The target is a DUF3783 domain-containing protein from Eubacteriales.

Target sequence: MSIAPNTLSVNRGLDRNDIILVYNLMRIKQEGSTMAVSREKVLYFEPQPSEQTAALKTVLVRMGVRIQNVEAVSAGQTVGFLLNRKGFEPTDATADAPSAPMMVLDGFTEKRLDILLREMKAHGVSVPYKAMVTEHNIGWTLSDLFTELVREHEAMHQ

Starting minibinder sequence: DKELPPLAFYLSMSEENLKRAVEEVYEKFKDSGLSKEELVMAYYLEFMRKWAISGKTGMFAYLFRRLAEWMVRELN

Computed backbone of the complex, before any changes:
Amino acid sequence: MSIAPNTLSVNRGLDRNDIILVYNLMRIKQEGSTMAVSREKVLYFEPQPSEQTAALKTVLVRMGVRIQNVEAVSAGQTVGFLLNRKGFEPTDATADAPSAPMMVLDGFTEKRLDILLREMKAHGVSVPYKAMVTEHNIGWTLSDLFTELVREHEAMHQ
Amino acid sequence: DKELPPLAFYLSMSEENLKRAVEEVYEKFKDSGLSKEELVMAYYLEFMRKWAISGKTGMFAYLFRRLAEWMVRELN
């Protein structure tokens, strides 16, 4: 949506050429991202353990997904730093910890993500605040990422 | 269709609201002349617009793209 569609529109709104242009620009941008190749990892934060915590971790372990628990004191660190990515250094920043359980998913293919979502549902595990690592959010703090997840959920009328 | 209810759960949305949104988006581009790839993008962008989803957290953008793909496969 950051593309300026009004400059591409004609009297009848978006036409076929506008849609093709946006599609190709988004495909090239998505394909140019090298965020995920293989090693699946989940950053997991929870304000306090719940009954579903063990079920979630069992799903992740059975799938061979690496789990990293994030502590509240680290909510001011970037996603990239928490993932141990090159180029992301720790900061002195502090921030409010997420107020609900949160997952940040890195390194998943579409097939593996579909499996994860299905397995979580089958085991009664619900973590509404989930993000996928992207070029846009890898430099965000965990706290800022959670804030955007909350905004998205409120927009969906939850 | 049997895939639709799981997407409502993943989207944290009622099945009724999801079904209504799918119907509205399908009708908007019915007879548009767009190719299947173009329809995927048109459906995707319309869902993102409906709820002002930026795509920057990744998950809803992914789920709406999967919904758009499902719609093209099953409704077109």
């Amino acid at each position: 949506m950051s593309i300026a569609p009004n400059t591409l529109s004609v009297n009848r709104g978006l036409d076929r050429n506008d849609i093709i242009l946006v599609y190709n620009l988004m495909r090239i941008k998505q394909e140019g991202s090298t965020m995920a190749v293989s090693r699946e990892k989940v950053l997991y934060f929870e304000p306090q353990p719940s009954e579903q915590t063990a079920a979630l971790k069992t799903v992740l372990v059975r799938m061979g997904v690496r789990i990293q628990n994030v502590e509240a004191v680290s909510a001011g660190q970037t996603v990239g730093f928490l993932l141990n990515r090159k180029g992301f250094e720790p900061t002195d920043a502090t921030a409010d910890a997420p107020s609900a359980p949160m997952m940040v998913l890195d390194g998943f293919t579409e097939k593996r993500l579909d499996i994860l979502l299905r397995e979580m549902k089958a085991h009664g595990v619900s973590v509404p605040y989930k993000a996928m690592v992207t070029e846009h959010n890898i430099g965000w703090t965990l706290s800022d990422l959670f804030t955007e997840l909350v905004r998205e959920h409120e927009a969906m009328h939850q | 269709d049997k895939e639709l209810p799981p997407l409502a759960f993943y989207l944290s949305m009622s099945e009724e609201n999801l079904k209504r949104a799918v119907e509205e988006v399908y009708e908007k581009f019915k007879d548009s002349g767009l190719s299947k790839e173009e329809l995927v993008m048109a459906y995707y962008l319309e869902f993102m617009r409906k709820w002002a989803i930026s795509g920057k957290t990744g998950m809803f953008a992914y789920l709406f793209r999967r919904l758009a793909e499902w719609m093209v496969r099953e409704l077109n």

All structures and outcomes here are computed predictions, untested in the lab.

## Candidate 1: T57->I and R65->V

Together, the binder mutations T57->I and R65->V are predicted to diminish binding sharply. In the starting design, loop residue T57 hydrogen-bonds to the target's M132 backbone and E152 while nestling against L145, E148 and L149. Binder R65, in helix 4, forms a salt bridge with target E110. The variant has no reliable modelled placement, and the two effects cannot be separated. The start remains the current lead.

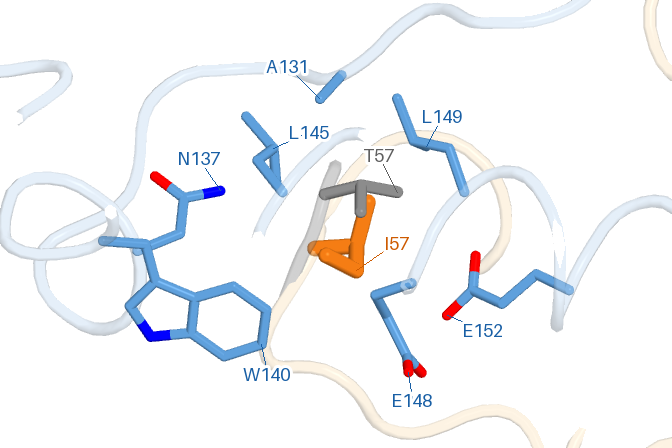
T57->I near target L145, L149 and E152, with the old side chain gray, the new one orange and target residues blue. Only one of the repeated predictions is pictured each time, with dashes for its possible hydrogen bonds; the description keeps to bonds found in a majority of the models.

## Candidate 2: T57->E

T57->E alone is strongly disfavored by the calculation. Again, no dependable binding arrangement emerges. A likely reason is that glutamate brings negative charge between the target's leucines and its acidic E148 and E152.

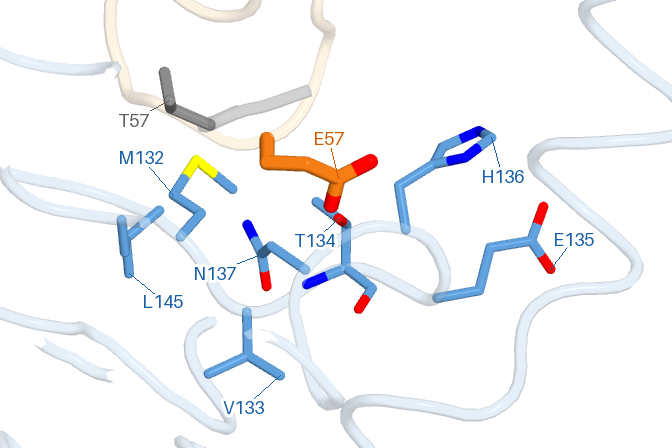
T57->E, overlaid on the earlier pose, near target M132, T134 and L145.

## Candidate 3: P5->E and S12->H

P5->E with S12->H outperforms the start in silico and becomes the current lead. In helix 1, P5 has no stable partner, whereas E5 forms a salt bridge with target K121. In the following loop, the larger H12 rests against target P128, which serine only grazes. The binder also shifts, losing contacts that include its E38 salt bridge to target R16. Either mutation could drive the gain.

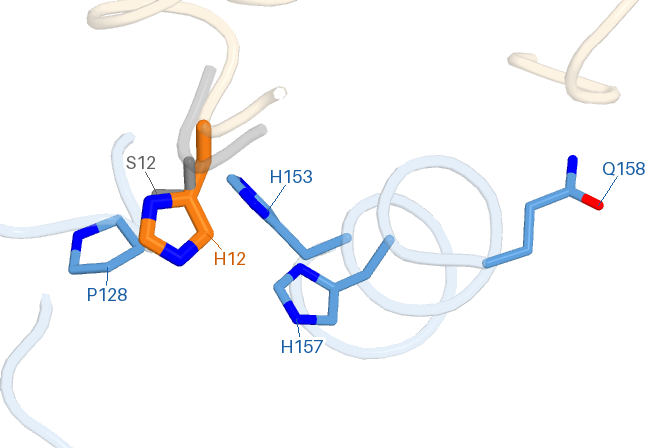
S12->H beside target P128, H153 and H157.

## Candidate 4: H12->N and R65->K

Combining H12->N and R65->K leaves predicted binding about level, and a tie keeps the current lead in place. Asparagine trades packing against target P128 for hydrogen bonds with H153 and H157. Lysine preserves the positive charge and the salt bridge to target E110.

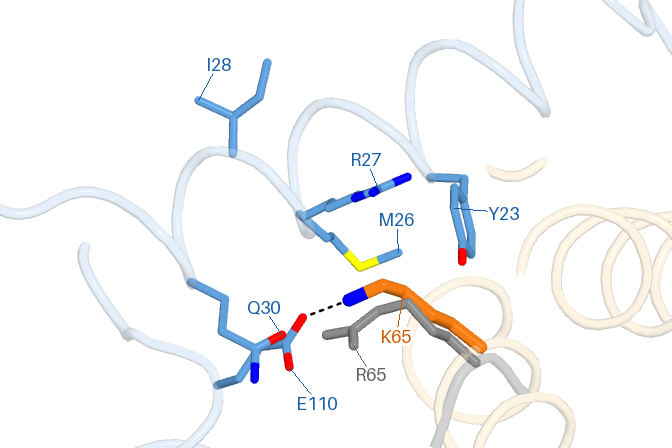
R65->K near target Y23, M26 and E110.

## Candidate 5: H12->N and M41->G

The calculation is indifferent to H12->N paired with M41->G. N12 hydrogen-bonds to target H157, while glycine in helix 3 gives up methionine's packing against target Y23. The binder repositions, bringing its L34 and E38 against target R16 and its E37 against target Y23, which may compensate.

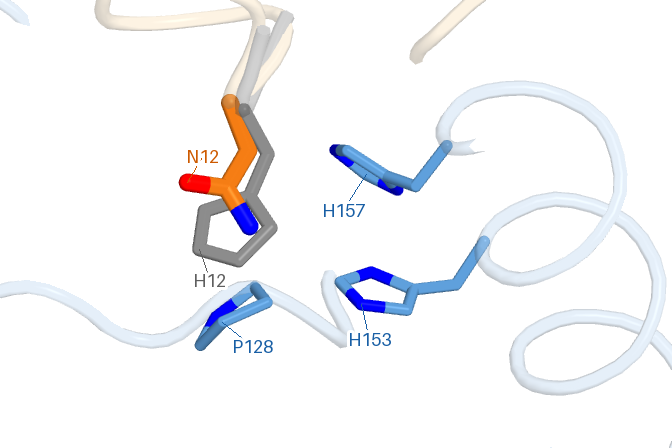
H12->N beside target P128, H153 and H157.

## Candidate 6: T57->M and F60->Q

T57->M plus F60->Q roughly matches the current lead in silico. Methionine loses the hydrogen bond to target E152 but keeps the backbone link to M132 and reaches A131, N137 and W140. In helix 4, Q60 retains phenylalanine's contact with target M156 but lets go of E152 and H153. Position 57 can apparently accept a flexible, uncharged side chain, at least in this pairing.

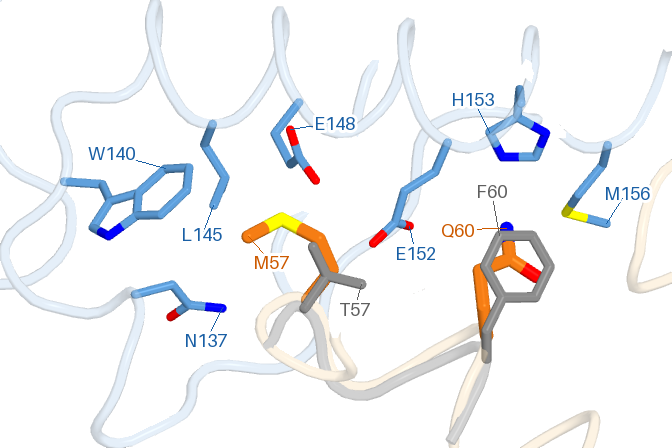
T57->M and F60->Q among target W140, L145, E152 and M156.

## Candidate 7: R49->K

R49->K makes little difference to predicted binding. This helix 3 arginine only brushes target L14, and lysine finds no lasting partner, so little seems to be at stake.

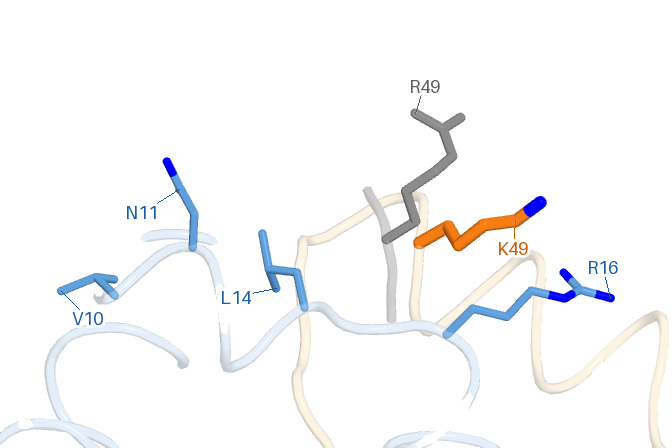
R49->K near target V10, L14 and R16.

## Candidate 8: W51->F

W51->F is neither favored nor disfavored by the calculation. Both aromatic side chains lie against target M156 from helix 3, suggesting that the smaller ring is sufficient.

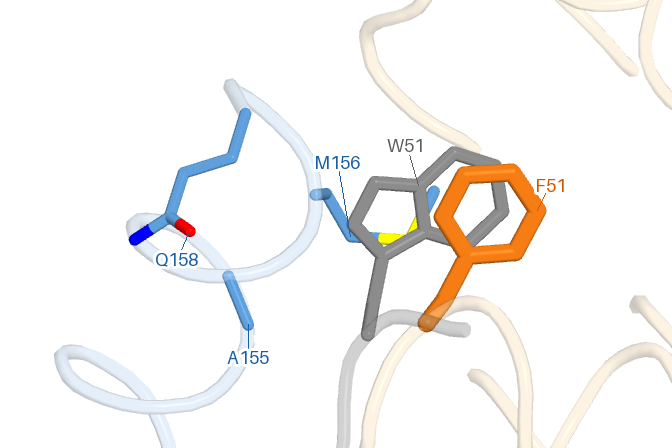
W51->F beside target A155 and M156.

## Candidate 9: M59->F

With M59->F, computed binding holds steady. This helix 4 position stays against target K130 and M132, exchanging L113 for L117 and A131. The patch appears to accept either hydrophobic shape.

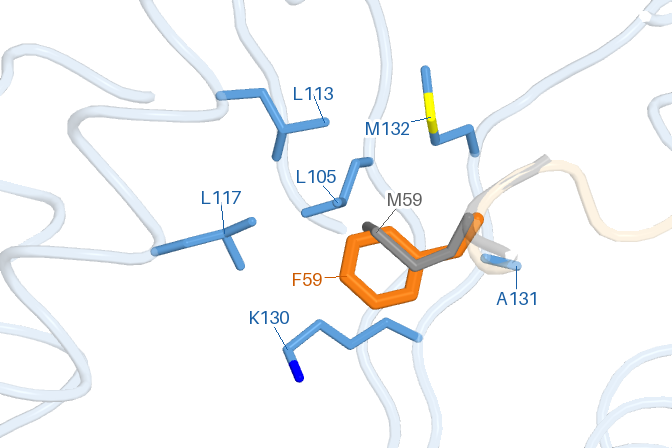
M59->F among target L113, L117, K130 and M132.

## Candidate 10: L11->K

L11->K underperforms the current lead by a wide margin in silico. Leucine in helix 1 sits against target M156, whereas lysine merely skims H157, and the binder shifts. Replacing a hydrophobic contact with a charged group probably explains the loss, which a restored salt bridge between binder E38 and target R16 does not offset.

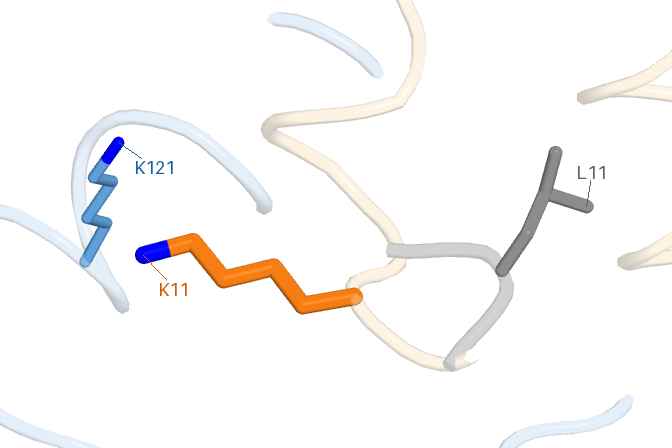
L11->K with target K121, showing the old binder superimposed on the new pose.

## Candidate 11: F60->R

F60->R is predicted to boost binding and joins E5 and H12 in the current lead. Arginine keeps phenylalanine's packing against target E152, H153 and M156, then adds a salt bridge to E152 and hydrogen bonds to the backbones of P128 and L149. Its long stem and charged tip seem well suited to a site that offers both nonpolar surface and oxygen atoms. Elsewhere, binder Y10, H12 and R65 also gain hydrogen bonds.

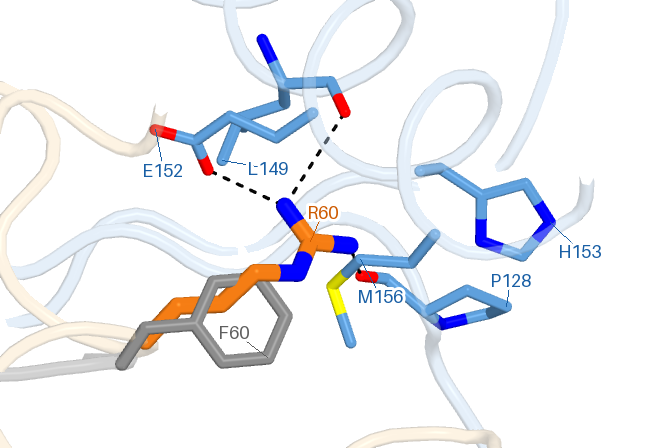
F60->R among target P128, L149, E152, H153 and M156.

## Candidate 12: Y10->K

The calculation disfavors Y10->K. Tyrosine in helix 1 spreads across target L117, R118 and K121 and makes a backbone hydrogen bond to K130. Lysine keeps only the L117 contact. It likely suffers from lacking a broad ring and from bringing positive charge to an already basic patch.

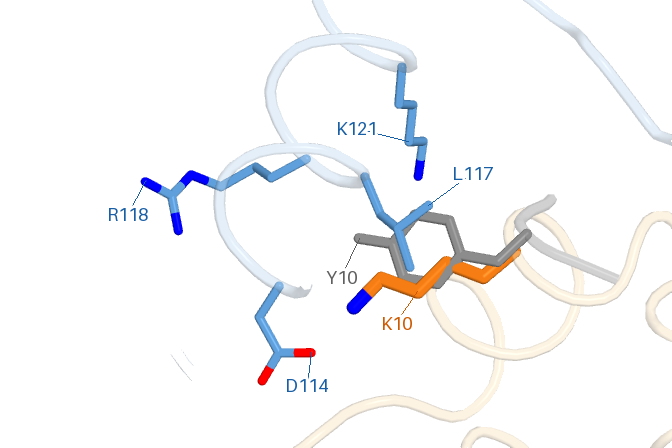
Y10->K beside target L117, R118 and K121.

## Candidate 13: F9->W and R65->K

F9->W together with R65->K performs on a par with the current lead in silico. The larger ring in helix 1 still just leans on target K121. Lysine keeps the salt bridge to target E110 and avoids arginine's close approach to the positive R27, but loses a hydrogen bond to the Y23 backbone. These effects may cancel.

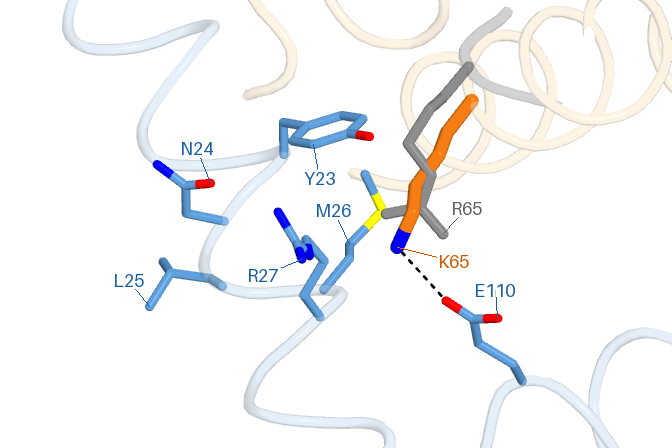
R65->K near target Y23, R27 and E110.

## Candidate 14: R49->L and R66->E

Predicted binding is essentially unchanged by R49->L and R66->E. Leucine gains a contact with target I19. In helix 4, E66 forfeits arginine's salt bridge to target D114 and puts negative charge near both D114 and E110. That looks costly, and the contacts do not clearly explain why it is tolerated.

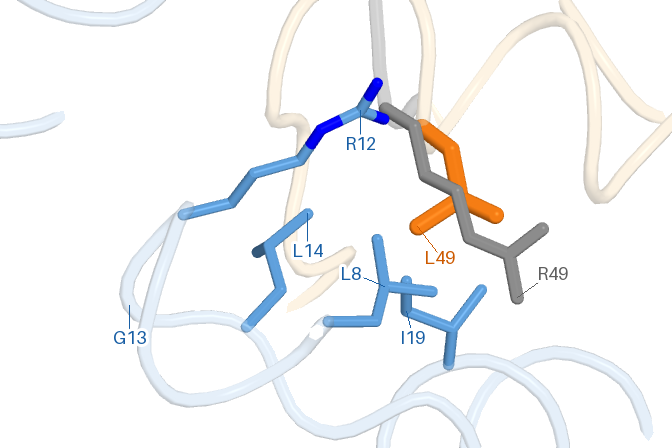
R49->L near target L14 and I19.

## Candidate 15: A52->N

A52->N comes out even in the calculation. This loop alanine has no persistent target contact, while asparagine makes a backbone hydrogen bond to target R151, apparently with little benefit.

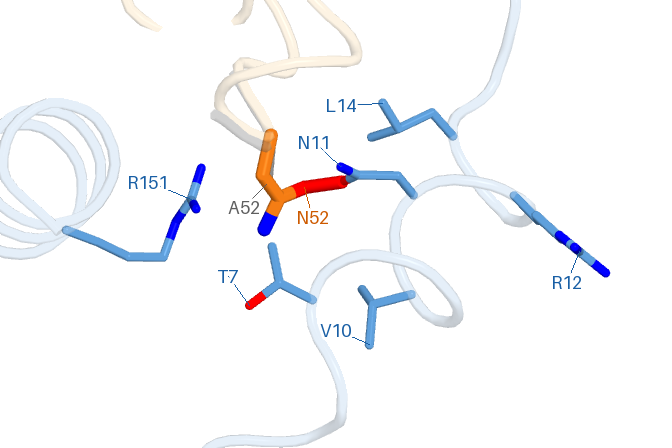
A52->N near target N11, L14 and R151.

## Candidate 16: G58->W and R65->L

G58->W combined with R65->L is predicted to diminish binding. Tryptophan covers target L25, M26, M132 and T134, where the loop glycine makes scant contact. Leucine stays against target Y23 but loses the hydrogen bond there and the E110 salt bridge. Binder K56 also loses its hold on target T134 and H136. A crowded loop, the missing charge or both could be responsible.

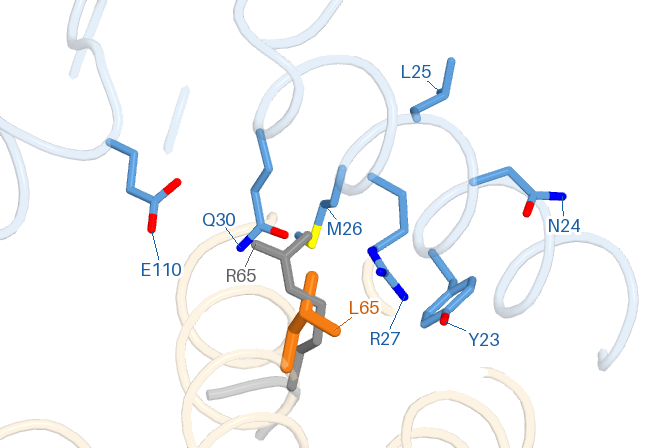
R65->L near target Y23, M26, R27 and E110.

## Candidate 17: A52->F

A52->F ties with the current lead in silico. Like asparagine, phenylalanine gains a backbone hydrogen bond to target R151, but its ring finds no steady partner. Side-chain identity seems to matter little here.

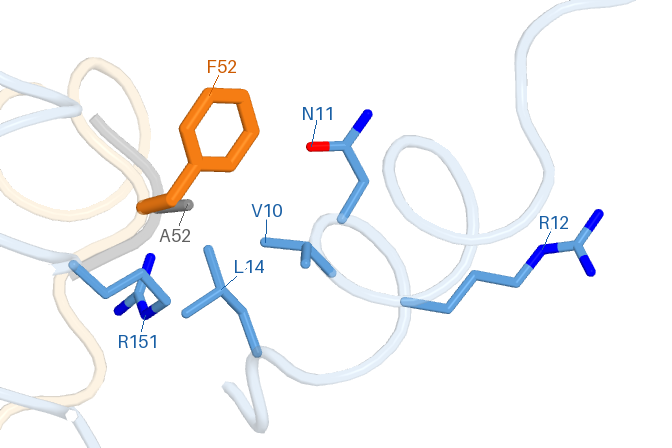
A52->F near target V10, L14 and R151.

## What the predictions favor

The best design overall is candidate 11, which carries P5->E, S12->H and F60->R and far outperforms the start in silico.

Final sequence: DKELEPLAFYLHMSEENLKRAVEEVYEKFKDSGLSKEELVMAYYLEFMRKWAISGKTGMRAYLFRRLAEWMVRELN

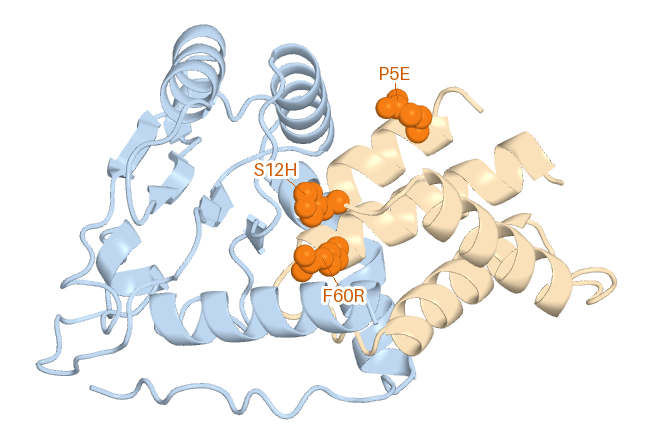
The whole final complex, with the target pale blue, the binder pale orange and the side chains changed from the start as orange spheres.

The predictions favor a binder that grips the target helix running through L145, L149, E152 and M156. Arginine at binder position 60 combines packing with charge pairing there, and hydrophobic leucine at 11 is strongly preferred to lysine. Position 57 appears to need an uncharged residue that preserves the backbone bond to target M132, as threonine and methionine do.

Along the target's L117, R118 and K121, the models prefer tyrosine at binder position 10. Glutamate at 5 and histidine at 12 are favored as a pair. Binder position 51 accepts either aromatic tested, and 59 takes methionine or phenylalanine. A positive residue at 65, facing target E110, looks prudent, though its removal is never tested alone. Positions 49 and 52 are permissive.

The changes to avoid, according to the calculations, are glutamate at binder position 57, lysine at 10 or 11, and the pairings of T57->I with R65->V and G58->W with R65->L.